# Nanobody variants against a Halobacillus flavodoxin-like domain-containing protein

Target sequence: MKTIIIYATKHGSTEKAVQLLKEQLASEVEIVNVKNVRGVDLEEYDHVILGGPIYMGRLHKKILAYVYNHLDTLLQKRVGLFICAGVEDLFVQEEELEEAFPYELYVHAVVKEVFGYEFDFRKLSAFEKMTLRARGIEGSVSKLSPPVIKQFAHTIEG

Starting nanobody (both chains numbered sequentially, without an antibody scheme): EVQLVESGGGLVQAGGSLGLSCSASGLIVSLVAMGWYRQAPGKQREFVARIYSDGGLRYADTVKGRFTISRDNAKNTVYLQMNSLKPEDTAVYYCSSRLFIGLGYWGQGTLVTVSS

Modelled complex:
Amino acid sequence: MKTIIIYATKHGSTEKAVQLLKEQLASEVEIVNVKNVRGVDLEEYDHVILGGPIYMGRLHKKILAYVYNHLDTLLQKRVGLFICAGVEDLFVQEEELEEAFPYELYVHAVVKEVFGYEFDFRKLSAFEKMTLRARGIEGSVSKLSPPVIKQFAHTIEG
Amino acid sequence: EVQLVESGGGLVQAGGSLGLSCSASGLIVSLVAMGWYRQAPGKQREFVARIYSDGGLRYADTVKGRFTISRDNAKNTVYLQMNSLKPEDTAVYYCSSRLFIGLGYWGQGTLVTVSS
């Protein structure tokens, strides 16, 4: 069994989530940042996992572009979908997941989840830092959901 | 401190119209995604409308053609114009923002009651 994780990231926010996901997978795992996805042959993989952060209400544009360009192929694969987002309301999480991906792919995917979020405060823009300080946040945060990531890995491989 | 304050809720008869406002402080509405959600008693919160920083719009299918989201950047305010209201539109309406990595803010909500 061979798995590819194709992901987008901003400020490194998705890197730890992808590494945690890899640690939970029993298959051979290749991790590819979507900016470096040129030349990847999806036929080599049994499982395809796609995801990235939600910024300003939208999934990262490069992962969306990849999905649209390869939609027909992805619909023939066992697919898992994820987003990295900080919304705690479960219904709003489902809305963001459903909005993040083309509807056909969302329905096709065997698992779709919100992995939580993290950021390195030092990598944020001045505007981002100011909005976080207004909430009393002055340092790096990791609020990833390891149990969700673990269950996601079990589901894609089952 | 970021605050989102909704106003304009009330009682309206089916077929009527109502305009909601969301005044923002501590963030600039044109730099983030702004939107409206609603929650009826005993039901899950549902998406209503969103305006993105670039001016792009999104509506839930249940309100498309009847509701219009807009913003006034000079007043730092987002609006929801609701026309052709139905009893099933009865809910508490929440203003929302979405920043980086899905972090955002919520207002306290304003009640809209649509009588038949």

All structures and binding outcomes here are computed predictions, with no measured affinities behind them.

## 1. R58K, R98K

Following R58K in CDR2 and R98K in CDR3, the binder was predicted to bind about as tightly as the starting design, which remained the incumbent. Its Arg58 had formed salt bridges with target Glu95 and Glu99, whereas lysine only rested against Glu99. Binder Lys98 preserved the bridge to target Glu96, so the shorter cation seemed adequate there.

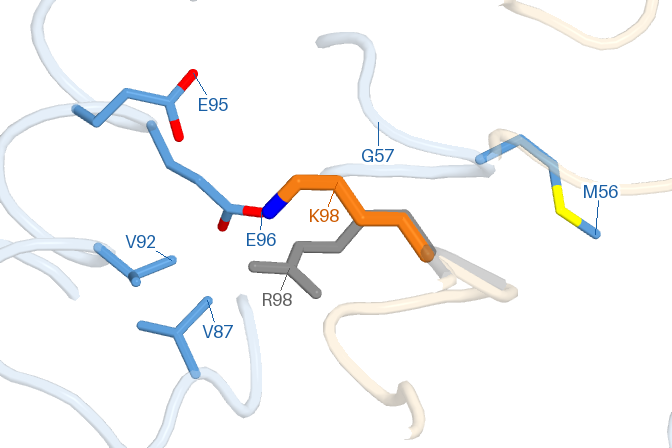
R98K near target Glu95 and Glu96, with the old side chain gray, the new one orange and target residues blue. These views use one predicted model apiece and draw its polar contacts as dashes; some don't hold up in repeat predictions, and the text doesn't count them.

## 2. R58K, I101F, G102A

With R58K and the CDR3 changes I101F and G102A, the modelled binder held the target about as firmly, and the incumbent stayed. This time binder Lys58 bridged to target Glu99. Phe101 kept isoleucine's contacts and also reached target Ser13, Pro53 and Ala85. Ala102 lost glycine's backbone hydrogen bond to target Ile54, so gains and losses may have cancelled.

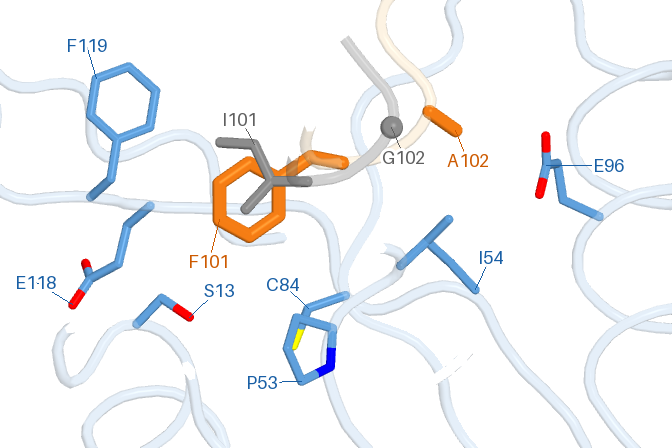
I101F and G102A near target Ser13, Pro53, Ile54 and Phe119.

## 3. G56D, I101F

For predicted binding, G56D in CDR2 together with I101F was beneficial, and this variant became the incumbent. Where glycine had only grazed target Arg58, aspartate formed a salt bridge. Binder Phe101 lay against target Ser13, Tyr55, Phe119 and Leu124, retaining the backbone bonds to Ile54 and Gly86. Both charge pairing and aromatic packing plausibly helped, though neither was tested alone.

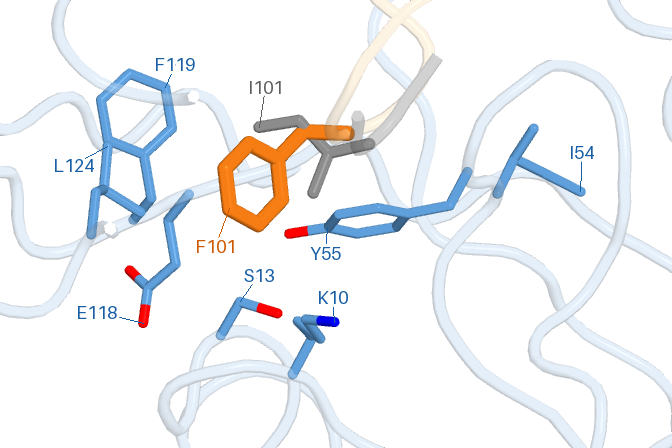
I101F among target Ser13, Tyr55, Phe119 and Leu124.

## 4. L31A, G102H, Y105H

The variant combining L31A in CDR1 with G102H and Y105H in CDR3 was predicted to perform worse than the incumbent. Binder residue 31 remained peripheral. His102 gave up the backbone bond to target Ile54, and His105 exchanged tyrosine's packing on target Arg135 for a hydrogen bond. Binder Phe100 also left target Phe127, suggesting a less snugly seated loop.

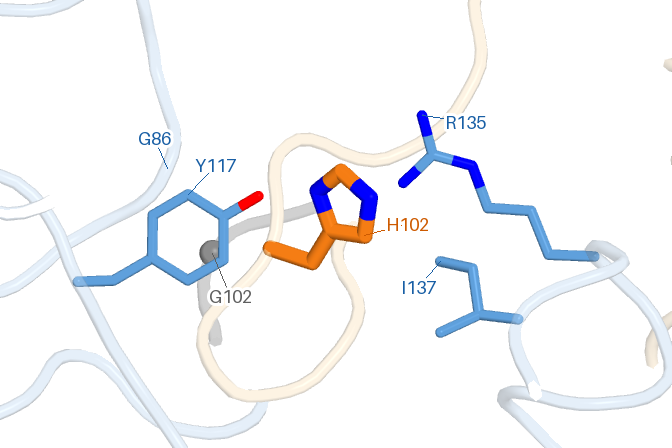
G102H near target Gly86 and Tyr117, with the old binder laid onto the new pose.

## 5. F101R, G102N, G104Y

Following F101R, G102N and G104Y, predicted binding fell far below the incumbent's. No reliable pose emerged, so the new contacts were unknown. Putting a charge into the largely nonpolar site of binder Phe101 could have been costly, as could replacing two flexible CDR3 glycines.

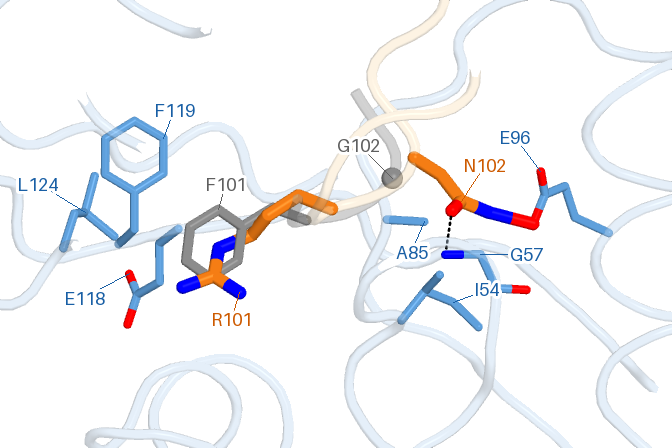
F101R and G102N near target Ile54, Phe119 and Leu124.

## 6. G102L, L103I

With G102L and L103I, the binder was expected to hold the target less firmly. Leu102 packed against target Gly86, Tyr117 and Phe119 but lost the backbone bond to Ile54, while Ile103 moved from target Tyr117 to Leu132. Binder Val32 and Leu99 both lost contact with target Met56, although Phe100 gained a backbone bond to it. In this setting, the added bulk apparently displaced existing contacts.

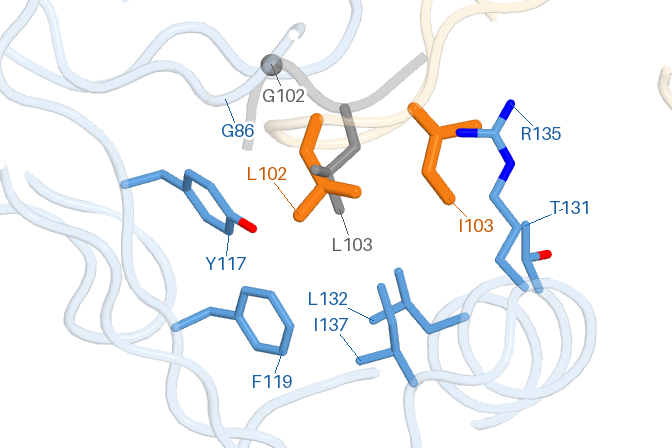
G102L and L103I near target Gly86, Tyr117, Leu132 and Arg135.

## 7. L31I, D56E

For computed binding, L31I with D56E was essentially inconsequential, and the incumbent was retained. Binder Ile31 reached target Phe127, and Glu56 maintained the salt bridge to target Arg58. Either acidic side chain seemed able to serve that partner.

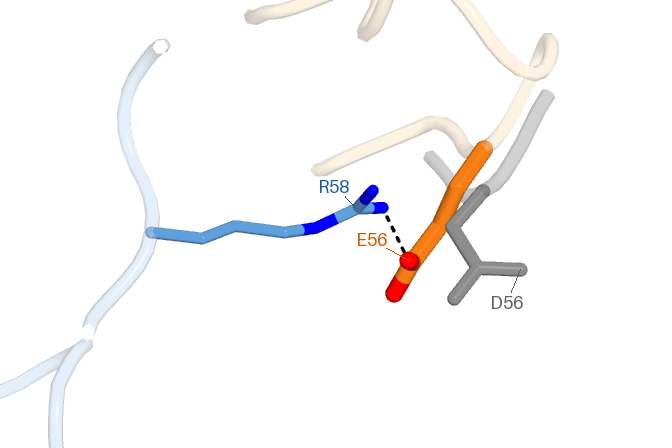
D56E beside target Arg58.

## 8. F100I, F101I, G104D

The F100I, F101I, G104D variant fared worse than the incumbent in the prediction. Binder Ile100 gained target Leu132 but lost phenylalanine's contacts with Met56, Phe127 and Thr131. Ile101 lacked the backbone bonds to target Ile54 and Gly86, and Asp104 made only glancing contact. The two branched side chains probably fitted this surface less well than the rings had.

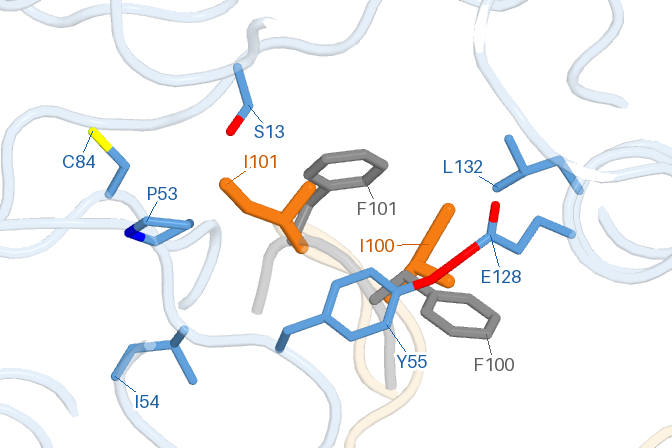
F100I and F101I near target Pro53, Tyr55, Glu128 and Leu132.

## 9. L99I, L103Q, Y105F

Following L99I, L103Q and Y105F in CDR3, the binder was predicted to bind less tightly. Ile99 touched target Thr131 but lost leucine's backbone bond to Met56. Gln103 kept target Tyr117 and let go of Arg135, against which Phe105 packed as tyrosine had. The losses at binder positions 99 and 103 seemed the likelier causes.

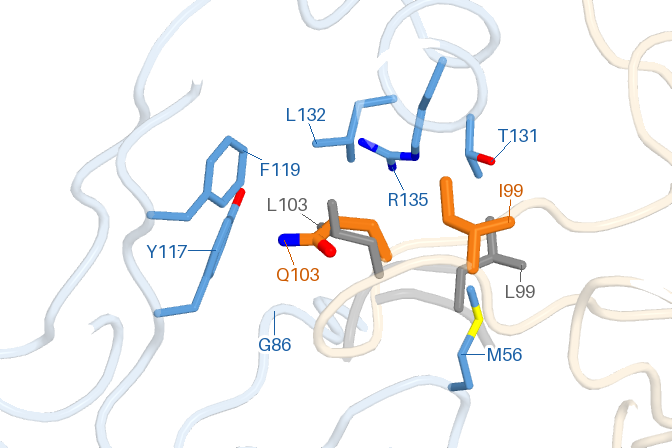
L99I and L103Q near target Met56, Tyr117, Thr131 and Arg135.

## 10. A33S, S53W, F100P

With A33S in CDR1, S53W in CDR2 and F100P in CDR3, the modelled binder held the target far more firmly and became the incumbent. Ser33 hydrogen-bonded to the backbone of target Met56, which alanine had only brushed. Trp53 covered target Tyr55, Met56 and Arg58, where serine had made no lasting contact. Pro100 kept all of phenylalanine's partners, perhaps while stiffening the loop.

The pose also shifted. Binder Asp54 gained a salt bridge to target Lys61, while framework Gln44 and Phe47 left target Phe91 and Glu95. A closer grip around target Met56 was a plausible explanation, but no single change could be credited.

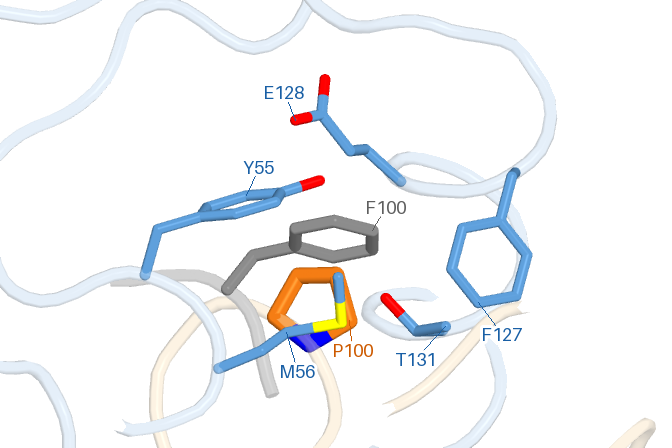
F100P against target Tyr55, Met56, Phe127, Glu128 and Thr131.

## 11. L99V, G102L, G104N

For predicted binding, L99V, G102L and G104N were jointly beneficial, giving a new incumbent. Binder Val99 stayed on target Thr131. Replacing loosely engaged glycines, Leu102 packed against target Gly86, Glu88, Tyr117 and Leu132, and Asn104 hydrogen-bonded to target Asp89. Binder residues 101 and 102 also formed backbone bonds with target Val87 and Glu88.

G102L had accompanied a loss in variant 6, so its value probably depended on the pose and its neighbours. By now, the glycine had no bond to target Ile54 to forfeit.

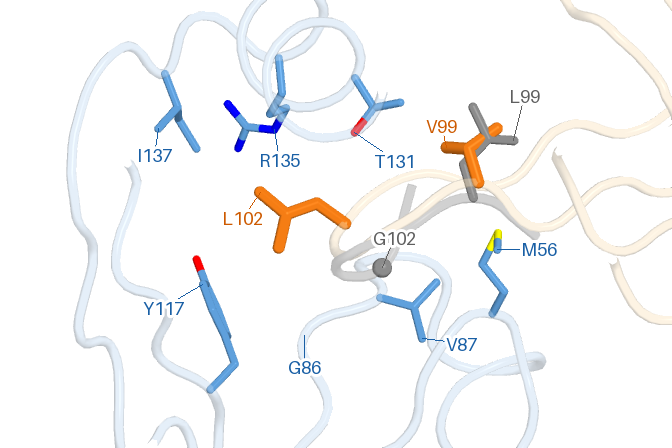
L99V and G102L near target Gly86, Val87, Tyr117 and Thr131.

## 12. Y52F, R98K, F101I

The variant with Y52F in CDR2, R98K and F101I was predicted to perform far worse than the incumbent. Binder Phe52 kept tyrosine's packing, and Lys98 still bridged to target Glu95 and Glu96. Ile101, however, lost target Tyr55, Glu128 and the backbone bond to Val87, and neighbouring bonds to target Thr131 and Glu88 disappeared too. Since R98K had been tolerated earlier, removing the ring at 101 was the leading suspect.

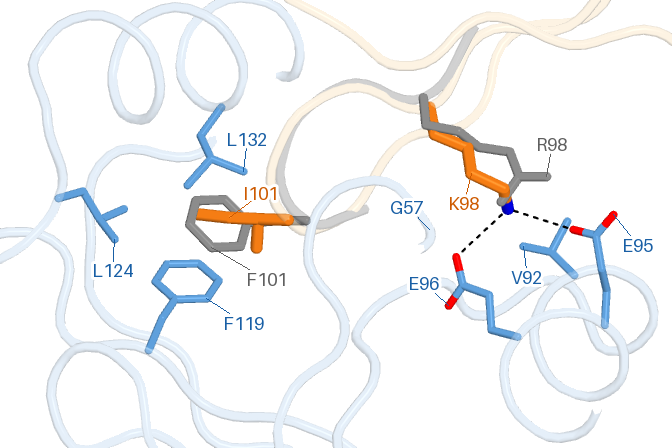
R98K and F101I near target Glu95, Glu96, Phe119 and Leu124.

## 13. D56Y, R98F, F101G

Following D56Y, R98F and F101G, expected binding dropped sharply, and no dependable pose was found. Binder Asp56 had paired with target Arg58 and Lys61, and binder Arg98 with target Glu95 and Glu96. Removing both charges along with the Phe101 ring presumably left too little to anchor the complex.

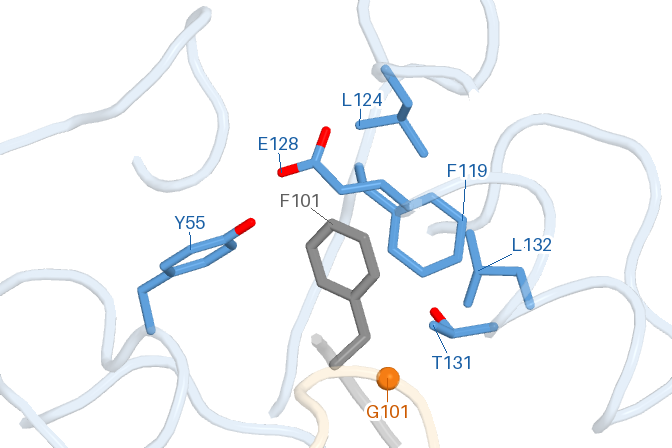
F101G near target Tyr55, Phe119 and Leu124, with the variant laid onto the earlier design's pose.

## 14. L31R, V99I

With L31R and V99I, the binder held the target less firmly in the model. Arg31 lay on target Phe127 as leucine had, but found no acidic partner. Ile99 lost valine's contact with target Thr131 and only skimmed Met56. These modest differences did not clearly explain the decline.

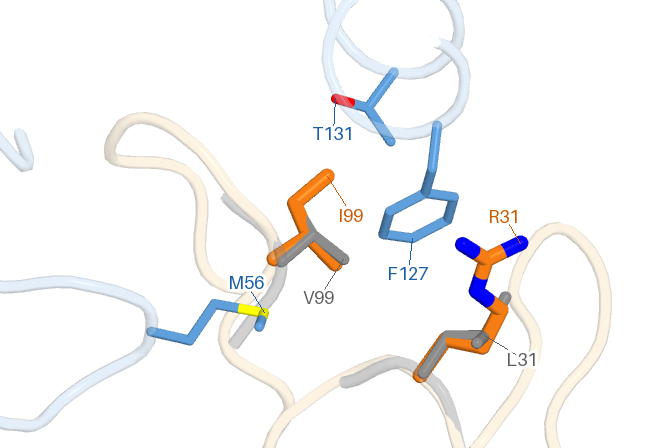
L31R and V99I near target Met56, Phe127 and Thr131.

## 15. D56E, P100Q, N104L

For computed binding, D56E with P100Q and N104L was very harmful. Binder Glu56 kept aspartate's salt bridges. Gln100 made new hydrogen bonds but no longer packed on target Met56 and Phe127, and binder Val32 lost those same partners. Leu104 could not reproduce asparagine's hydrogen bond to target Asp89. The added polar contacts apparently failed to repay these losses.

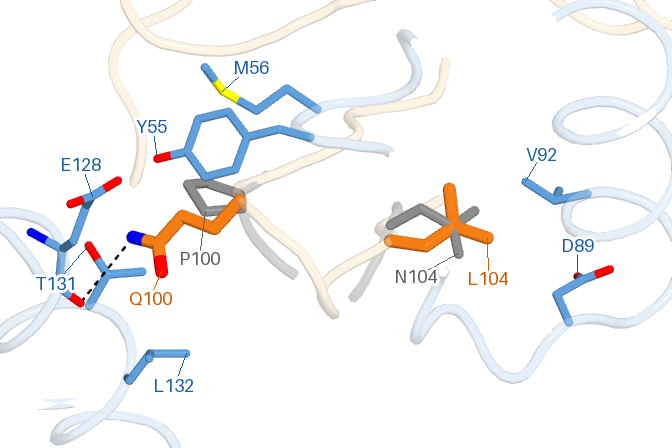
P100Q and N104L near target Met56, Asp89, Glu128 and Thr131.

## 16. L31I, R50S, F101Y

The L31I, R50S, F101Y variant performed worse than the incumbent, according to the prediction. Binder Ile31 stayed on target Phe127. In CDR2, Ser50 abandoned arginine's salt bridges to target Glu95 and Glu99. Tyr101 preserved phenylalanine's packing but lost the backbone bond to target Val87. The missing charge was a likely contributor, though the hydroxyl could not be cleared.

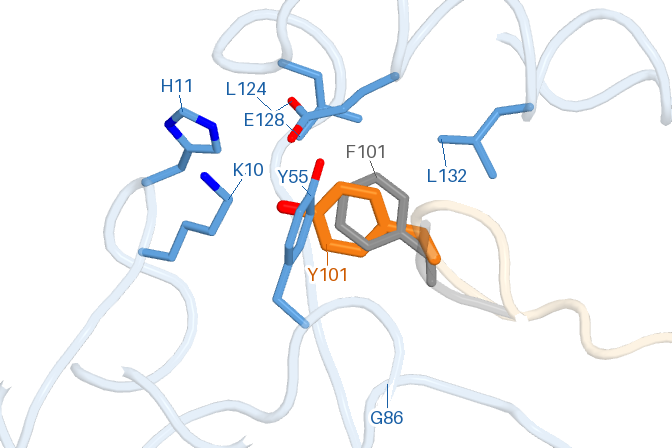
F101Y near target Tyr55, Leu124, Glu128 and Leu132.

## 17. R50N, D54P, F101M

Following R50N, D54P and F101M, the binder was predicted to bind far less tightly, and it had no credible pose. The changes removed the charges that paired binder Arg50 with target Glu95 and Glu99, and binder Asp54 with target Arg58 and Lys61. Proline may also have distorted CDR2, while methionine lacked the flat face of Phe101.

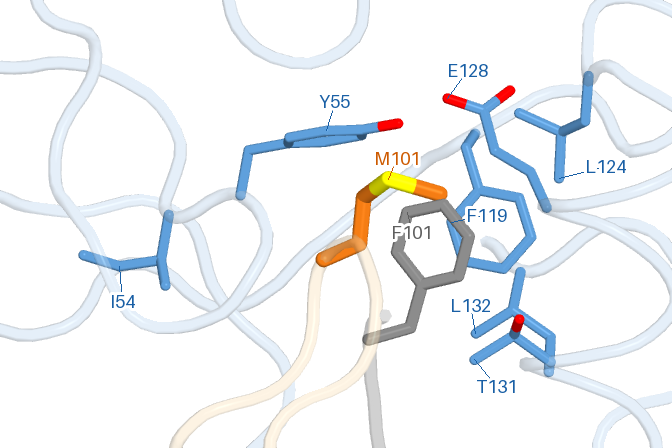
F101M near target Tyr55, Phe119, Leu124 and Leu132.

## The final design and what the target favors

Variant 11 was the best overall, with a confidently modelled interface and far better predicted binding than the start. It carried A33S, S53W, G56D, L99V, F100P, I101F, G102L and G104N.

Final sequence: EVQLVESGGGLVQAGGSLGLSCSASGLIVSLVSMGWYRQAPGKQREFVARIYWDGDLRYADTVKGRFTISRDNAKNTVYLQMNSLKPEDTAVYYCSSRVPFLLNYWGQGTLVTVSS

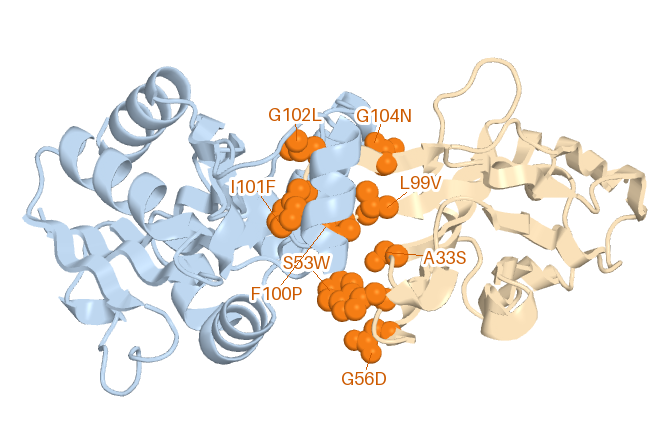
The final complex, with the target pale blue, the binder pale orange and side chains differing from the start as orange spheres.

The predictions favored phenylalanine at binder position 101, against target Tyr55, Phe119, Leu124 and Leu132. Every variant that replaced it fared worse, although each carried other changes. Around target Met56 and Phe127, they favored close packing by binder Val32, Trp53 and Pro100, with Ser33 bonding to the Met56 backbone. In the final pose, binder Val99 rested on target Thr131, while Leu102 and the polar Asn104 suited the target loop from Gly86 to Asp89.

The models also favored complementary charges: cations at binder 50 and 98 for target Glu95, Glu96 and Glu99, and acids at binder 54 and 56 for target Arg58 and Lys61. Conservative swaps at 56 and 98 were tolerated in the earlier pose. The predictions argued against removing these charges, trading nonpolar packing at 100 for polar contacts, or adding CDR3 bulk at the expense of the loop's backbone hydrogen bonds.